Target, RNA polymerase subunit sigma-70 from unclassified Bacteroidota: MTDYSDDDILKMIFENNDSELLMKVIVEKYHFRIYNHVRSILISHEDANDVTQDIFIKVWKEIYKFRGDSKLFSWMYRIATNESINFIRKNKKHSVLIRESTENYLLSRLTADTNINGSKLQIELQKAIAKLPEKQRHIFNMRYFEELKFKDIAEILGITEGGVKSSYHFAEKKIKDQFKVD
Starting binder, a 70-residue minibinder: MTLKERGRAVPEELFDAAQILKYVDLSEEEREKLMKEYEGYKKEYSELLLAIIRQYKKNNGGDDDRRRRR
All the structures here are computed, and every change in binding is likewise a prediction, not a measurement.

What does R68Q do, swapping a charged side chain for a neutral one in the binder's C-terminal loop? Arg68 has no steady contact with the target in the starting design, which is the first current lead. Predicted affinity stays about the same, and the lead is kept. Gln68 finds no steady contact either, which fits the flat result.

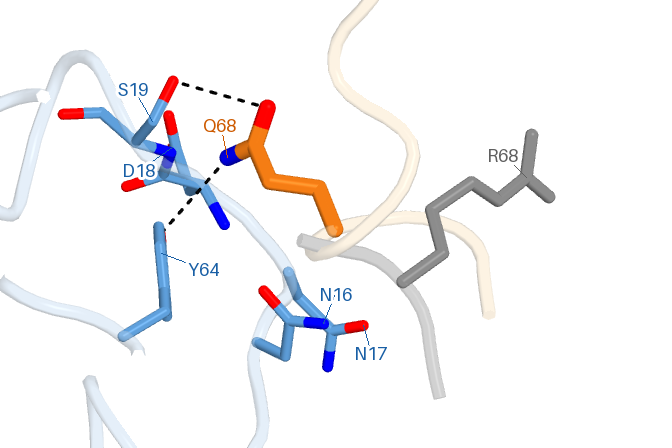
R68Q in close-up, old side chain gray and new one orange, near the target's Asn16, Asn17, Asp18, Ser19 and Tyr64 in blue. These views use one predicted model apiece and draw its polar contacts as dashes; the text counts only contacts that most of the models share.

What if D64P is made in the same loop? Asp64 also has no steady partner on the target. This mutant ranks better than the current lead and replaces it. Pro64 now rests against the target's Trp60, Lys61 and Tyr64. A likely reason is that an uncharged, largely nonpolar side chain suits these aromatic rings better than an acid does.

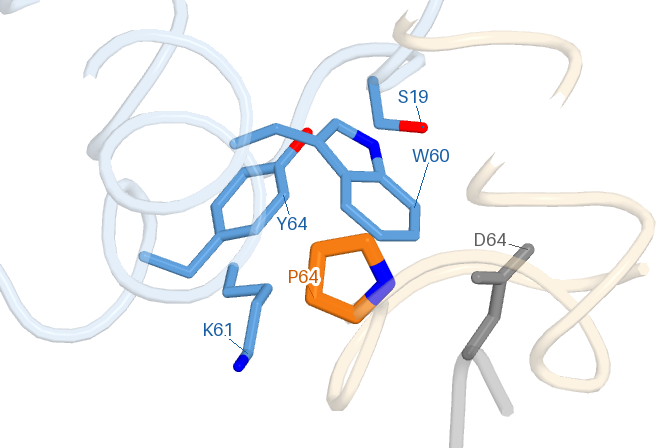
D64P beside the target's Ser19, Trp60, Lys61 and Tyr64.

Does the shape of the side chain matter at position 53, in the binder's second helix, when I53L is made? Ile53 packs against the target's Phe56 and Trp60. The prediction puts the mutant level with the current lead, which stays. Leu53 keeps Phe56, gives up Trp60, and reaches Met23 and Ile57 instead, while Pro11 loses a contact with Asn49. Both side chains are similar in size and greasiness, so one set of nonpolar contacts probably stands in for the other.

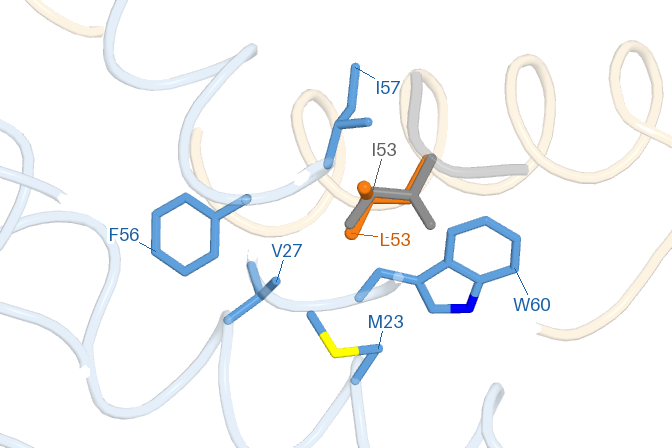
I53L among the target's Met23, Val27, Phe56, Ile57 and Trp60.

What does one added hydroxyl do in F15Y, on the binder's first helix? Phe15 lies against the target's Tyr35 and Arg39. Predicted affinity is essentially unchanged, and the lead stays in place. Tyr15 touches the same two residues, and its hydroxyl gains no listed hydrogen bond. The aromatic ring seems to do the work in either case.

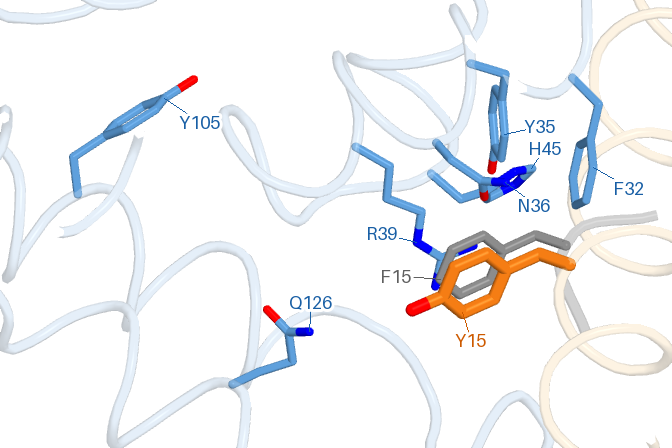
F15Y alone, near the target's Phe32, Tyr35, Arg39 and His45.

What happens when that change returns in company, as R8N/F15Y/E47D/L50I? In the current lead, Arg8 on helix 1 and Glu47 on helix 2 have no steady target contact, Phe15 touches Tyr35 and Arg39, and Leu50 on helix 2 packs on Lys24 and Val27. The mutant comes out ahead in the prediction and becomes the current lead. Asn8 now hydrogen-bonds to the target's Asn49, Tyr15 and Ile50 keep the contacts of the residues they replace, and Asp47 still touches nothing steadily. The binder's Lys42 also packs on His31. The new polar pairing at Asn8 may help, but the four changes are not separated; F15Y alone made little difference.

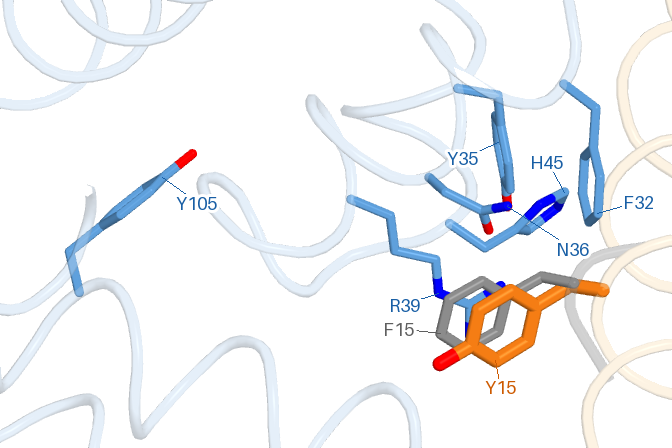
F15Y within the four-change mutant, near the target's Phe32, Tyr35, Asn36 and Arg39.

Can the binder take more polar or smaller side chains at several places, as in Y23N/Y38D/I53V/Y56K? Tyr23, on helix 1, only grazes the target's Gln122 and Phe145. The other three are on helix 2: Tyr38 packs on Phe32, Ile53 on Phe56 and Trp60, and Tyr56 on Ile57, Trp60 and Lys61. Predicted affinity falls sharply, so the lead is unchanged. The model no longer settles on a reliable placement, so no new contacts can be read. Losing aromatic and nonpolar surface is a plausible cause, though the blame cannot be divided among the four.

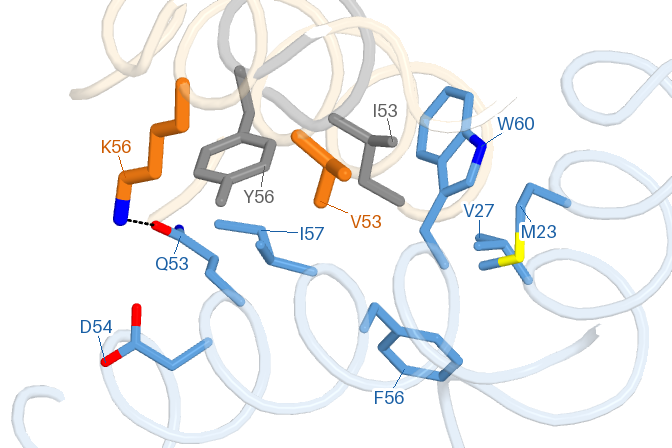
I53V and Y56K, with the target's Phe56, Ile57 and Trp60 nearby.

How does P11Q/L14M/Y45E/D63A compare? On helix 1, Pro11 touches the target's Tyr35 and Asn49, and Leu14 touches Phe32. On helix 2, Tyr45 packs on His31 and Tyr35 and hydrogen-bonds to Asn49. In the loop, Asp63 hydrogen-bonds to Ser19. The mutant ranks worse, and the current lead stands. Gln11 and Met14 keep their neighbors and each adds one, but Glu45 retains only His31, and Ala63 loses the bond to Ser19. Lys57 also loses its salt bridge with Glu20. Fewer polar pairings may explain the drop, without showing which change matters most.

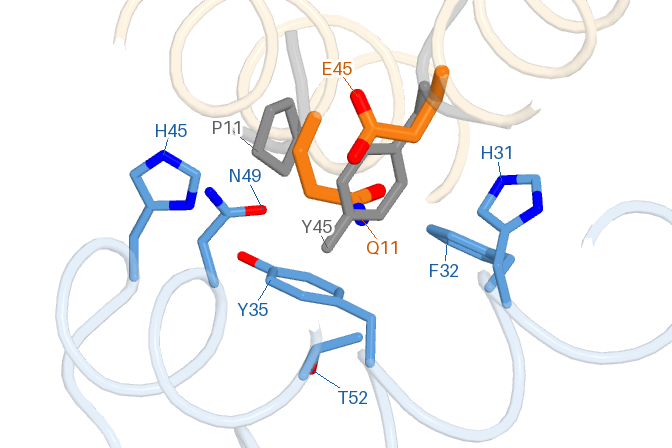
P11Q and Y45E near the target's His31, Tyr35, His45 and Asn49.

What do larger side chains bring in E12Y/L14F/S46K/R66Y? On helix 1, Glu12 packs on the target's His45 and Leu14 on Phe32. Ser46, on helix 2, touches Glu28 and His31, while Arg66, in the loop, both hydrogen-bonds to and packs on Tyr64. Predicted affinity is far lower, and the lead is retained. The pose is too uncertain to show what the new side chains touch. Added bulk on helix 1 may fit poorly, but this mutant cannot single it out.

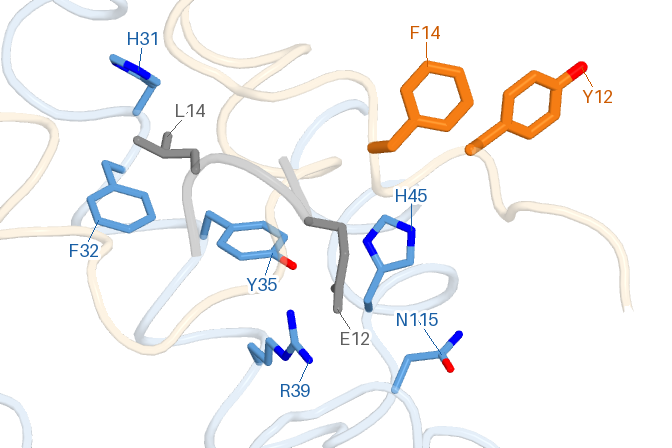
E12Y and L14F, laid onto the earlier pose, near the target's Phe32, Tyr35, His45 and Asn115.

How much does Arg66 itself contribute? R66A puts the question directly, removing its hydrogen bond to the target's Tyr64 along with its packing there. The mutant comes out behind in the prediction, leaving the current lead as it was. Ala66 has no steady contact, and two bonds elsewhere also vanish: Gly7's backbone to Asn49 and Asp63 to Ser19. The short, uncharged side chain probably cannot replace what arginine offers Tyr64.

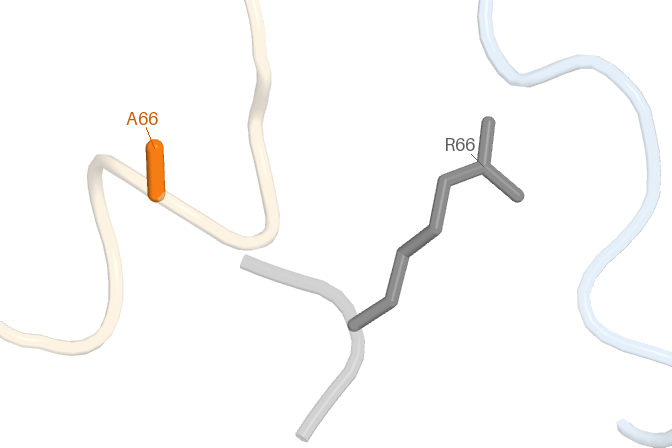
R66A, with the old binder laid onto the new pose and no target residue close enough to be drawn.

Is a more flexible side chain acceptable at position 14, in L14M? Leu14 packs on the target's Phe32 from helix 1. There is next to no change in predicted affinity, and the lead remains. Met14 keeps Phe32 and adds Tyr35. Glu12 gains a hydrogen bond to Asn115, but Asp47 now sits near the like-charged Glu28. Since both side chains are nonpolar and similar in size, a near tie is reasonable.

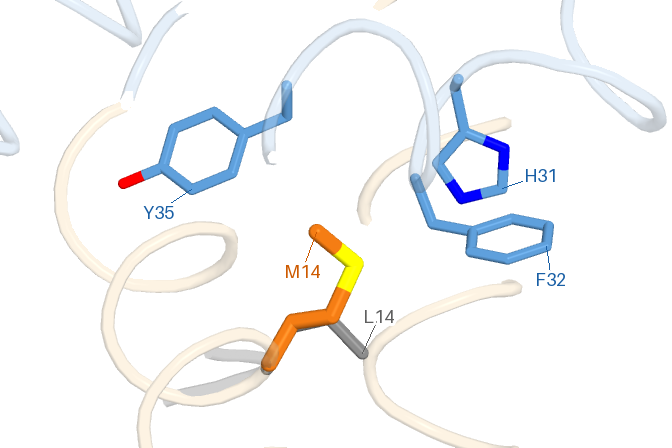
L14M against the target's His31, Phe32 and Tyr35.

What if charge and shape change at four sites, in P11Q/R54E/Y56L/R70F? Pro11 touches the target's Tyr35 and Asn49. On helix 2, Arg54 forms a salt bridge with Glu20, and Tyr56 packs on Ile57, Trp60 and Lys61. Arg70, at the end of the loop, has no steady contact. The prediction shows no real difference, so the lead carries on. Gln11 keeps its two neighbors, Leu56 keeps Ile57 and Trp60, and Phe70 finds nothing steady. Glu54 now faces Glu20 with the same charge, which should be unfavorable. The pose shifts, though, and Lys4 gains contacts with Asp50 and Gln53, which may offset such losses.

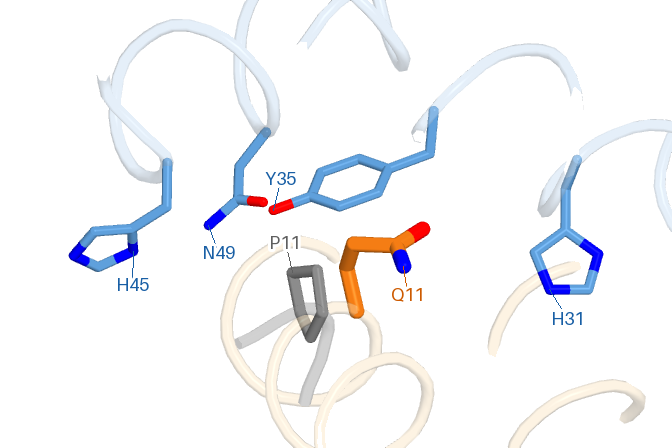
P11Q, with the target's His31, Tyr35, His45 and Asn49.

Does position 56 need tyrosine, or will another ring serve, as in Y56H? Tyr56 packs on the target's Ile57, Trp60 and Lys61. Predicted affinity holds steady, and the current lead is not replaced. His56 touches the same three residues. It is smaller but still aromatic, which probably preserves enough of the packing.

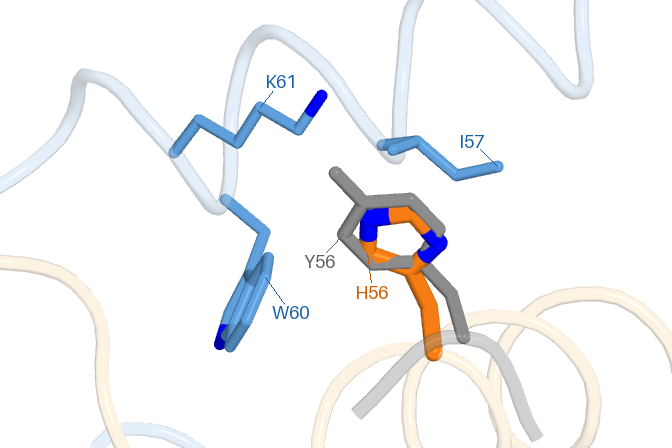
Y56H beside the target's Ile57, Trp60 and Lys61.

What does the same new residue do in L49H, at the middle of helix 2? Leu49 packs on the target's Val27, His31, Gln53 and Phe56. Here predicted affinity drops steeply, and the lead holds. With no trustworthy pose, the new contacts are unknown. As this is a single change, the loss belongs to position 49; a likely cause is a polar ring replacing a greasy side chain beside Val27 and Phe56.

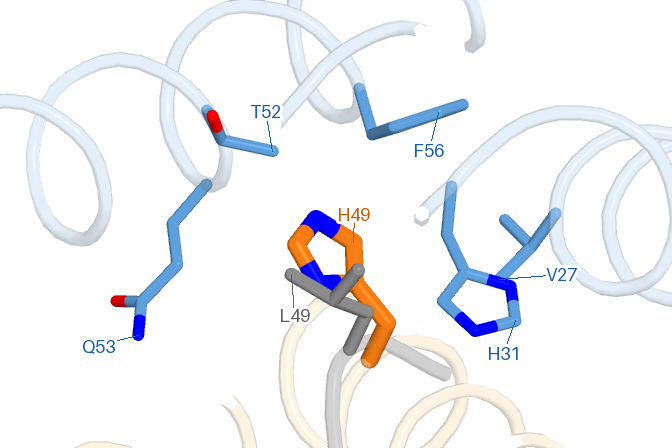
L49H among the target's Val27, His31, Gln53 and Phe56.

Can extra polar contacts pay their way in E12A/K22R/Y45H/I52R? On helix 1, Glu12 packs on the target's His45, and Lys22 lightly brushes Phe145 and Glu147. On helix 2, Tyr45 packs on His31 and Tyr35 and hydrogen-bonds to Asn49, while Ile52 packs on Gln53. The mutant ranks worse, and the lead is kept. Yet Arg22 gains a salt bridge with Glu147 and hydrogen bonds to the backbone of Tyr144 and Phe145, Arg52 bonds to Gln53, and Ala12 adds Asn115. His45 bonds to His31 but loses Tyr35 and Asn49. That loss may outweigh the gains, though the mixture leaves this open.

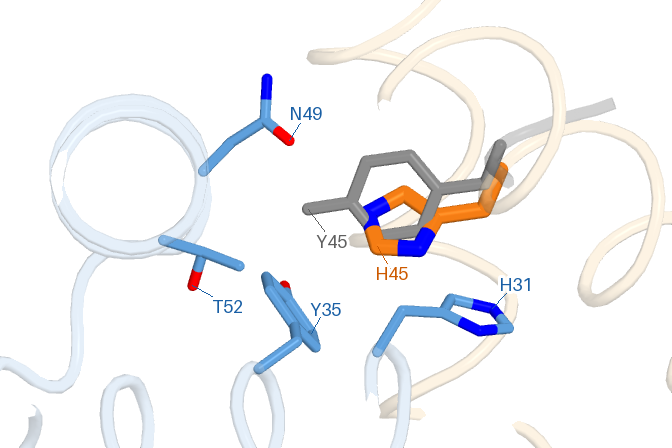
Y45H near the target's His31, Tyr35 and Asn49.

What about an acid at position 56, in Y56D? The starting contacts are again the target's Ile57, Trp60 and Lys61. Predicted affinity decreases, and the current lead survives. Asp56 forms a salt bridge with Lys61 and still touches Ile57, but leaves Trp60. The new charge pairing apparently does not repay the lost contact with that large aromatic ring.

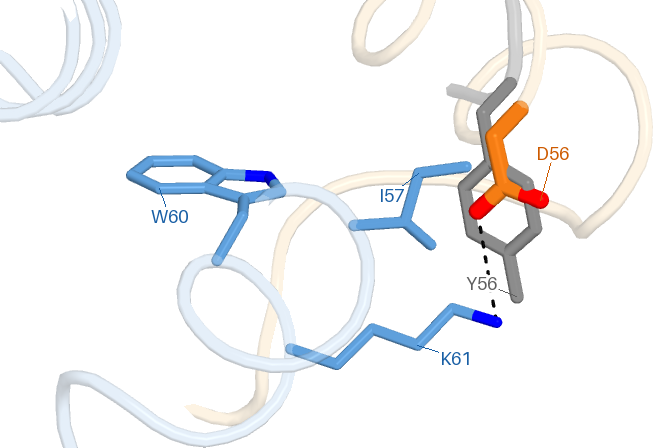
Y56D beside the target's Ile57, Trp60 and Lys61.

Next door on helix 2, does the charge of Lys57 matter when K57H is made? Lys57 forms a salt bridge with the target's Glu20 and packs on Trp60. The mutant is behind the lead in the prediction and is set aside. His57 keeps Trp60 but loses the salt bridge, even as Arg66 gains a bond to Ser19 and Arg69 packs on Tyr64. Histidine is mostly neutral near neutral pH, so a weaker attraction to Glu20 is the probable reason.

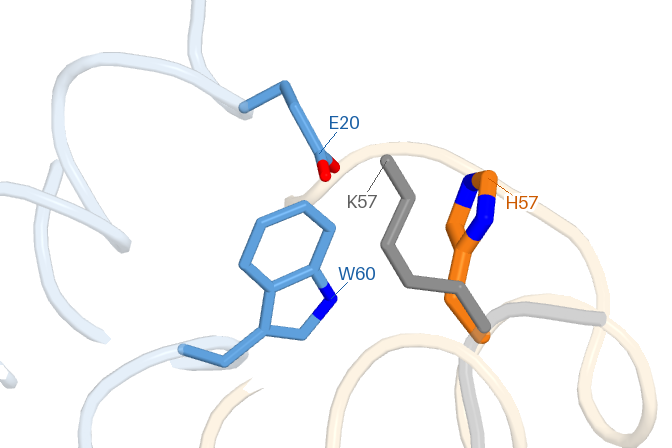
K57H between the target's Glu20 and Trp60.

How do reshaped nonpolar side chains fare in L14F/Y15I/I52L/D63N? Leu14 packs on the target's Phe32, Tyr15 on Tyr35 and Arg39, and Ile52 on Gln53, while Asp63 bonds to Ser19. Predicted affinity is much lower, and the lead does not change. Phe14 has no steady contact. Ile15 swaps Arg39 for Phe32, while Leu52 and Asn63 keep their partners. Pro11 also loses both its contacts. The disturbance lies mainly on helix 1, perhaps because the new side chains fill space differently, but their effects are not isolated.

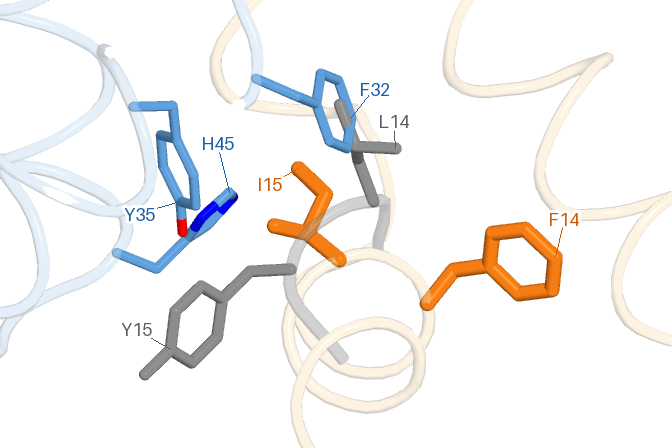
L14F and Y15I, with the old binder laid onto the new pose, near the target's Phe32, Tyr35 and His45.

And what does P11V do near the start of helix 1? Pro11 packs on the target's Tyr35 and Asn49. Predicted affinity rises by a large margin, and this mutant becomes the current lead. Val11 touches the same two residues, so its own contacts do not explain the gain. Around it, Lys4 forms a salt bridge with Asp50, Asn8 packs on Glu46, and Glu12 bonds to Asn115, although Gly7 loses its backbone bond to Asn49. The added charge and polar pairings may account for the rise.

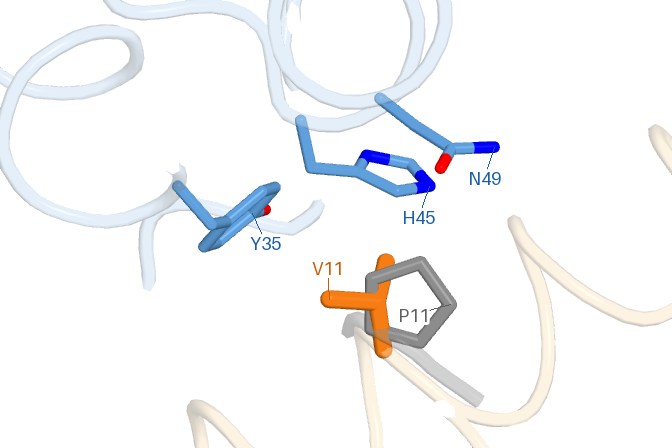
P11V near the target's Tyr35, His45 and Asn49.

That lead is the overall best, and its predicted affinity is far higher than the starting design's. It carries R8N, P11V, F15Y, E47D, L50I and D64P: MTLKERGNAVVEELYDAAQILKYVDLSEEEREKLMKEYEGYKKEYSDLLIAIIRQYKKNNGGDPDRRRRR

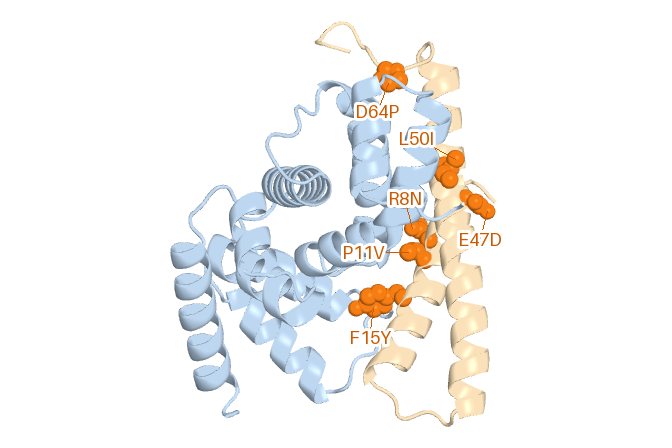
The whole final complex, target pale blue and binder pale orange, with the side chains that differ from the start as orange spheres.

What, then, do the predictions favor against this target? Above all, a nonpolar stripe on helix 2. Leu49 belongs among Val27, His31 and Phe56, and histidine there is strongly disfavored. Position 53 accepts isoleucine or leucine. Position 56 wants a side chain that covers Trp60: tyrosine and histidine do about equally well, leucine is tolerated within a group, and aspartate is worse despite its salt bridge.

On helix 1, valine is favored at 11, leucine or methionine at 14 against Phe32, and an aromatic ring at 15 against Tyr35 and Arg39. Phenylalanine at 14 appears only in groups that fare far worse, so caution is sensible, not certainty. Asn8 comes with a better-ranked group and bonds to Asn49, but its own share is unknown.

Charge helps where it has a partner. Lysine is preferred to histidine at 57, near Glu20, though the final model no longer shows that salt bridge. Arg54 does pair with Glu20, yet a group carrying glutamate there holds level, so its importance is unsettled. Tyr45 joins packing with a bond to Asn49, and both groups that replace it rank worse. In the loop, proline at 64 and arginine at 66 suit the surface around Trp60 and Tyr64. The things to avoid are polar swaps in the nonpolar stripe, trimming Arg66, and trading contact with Trp60 for a single new charge pair.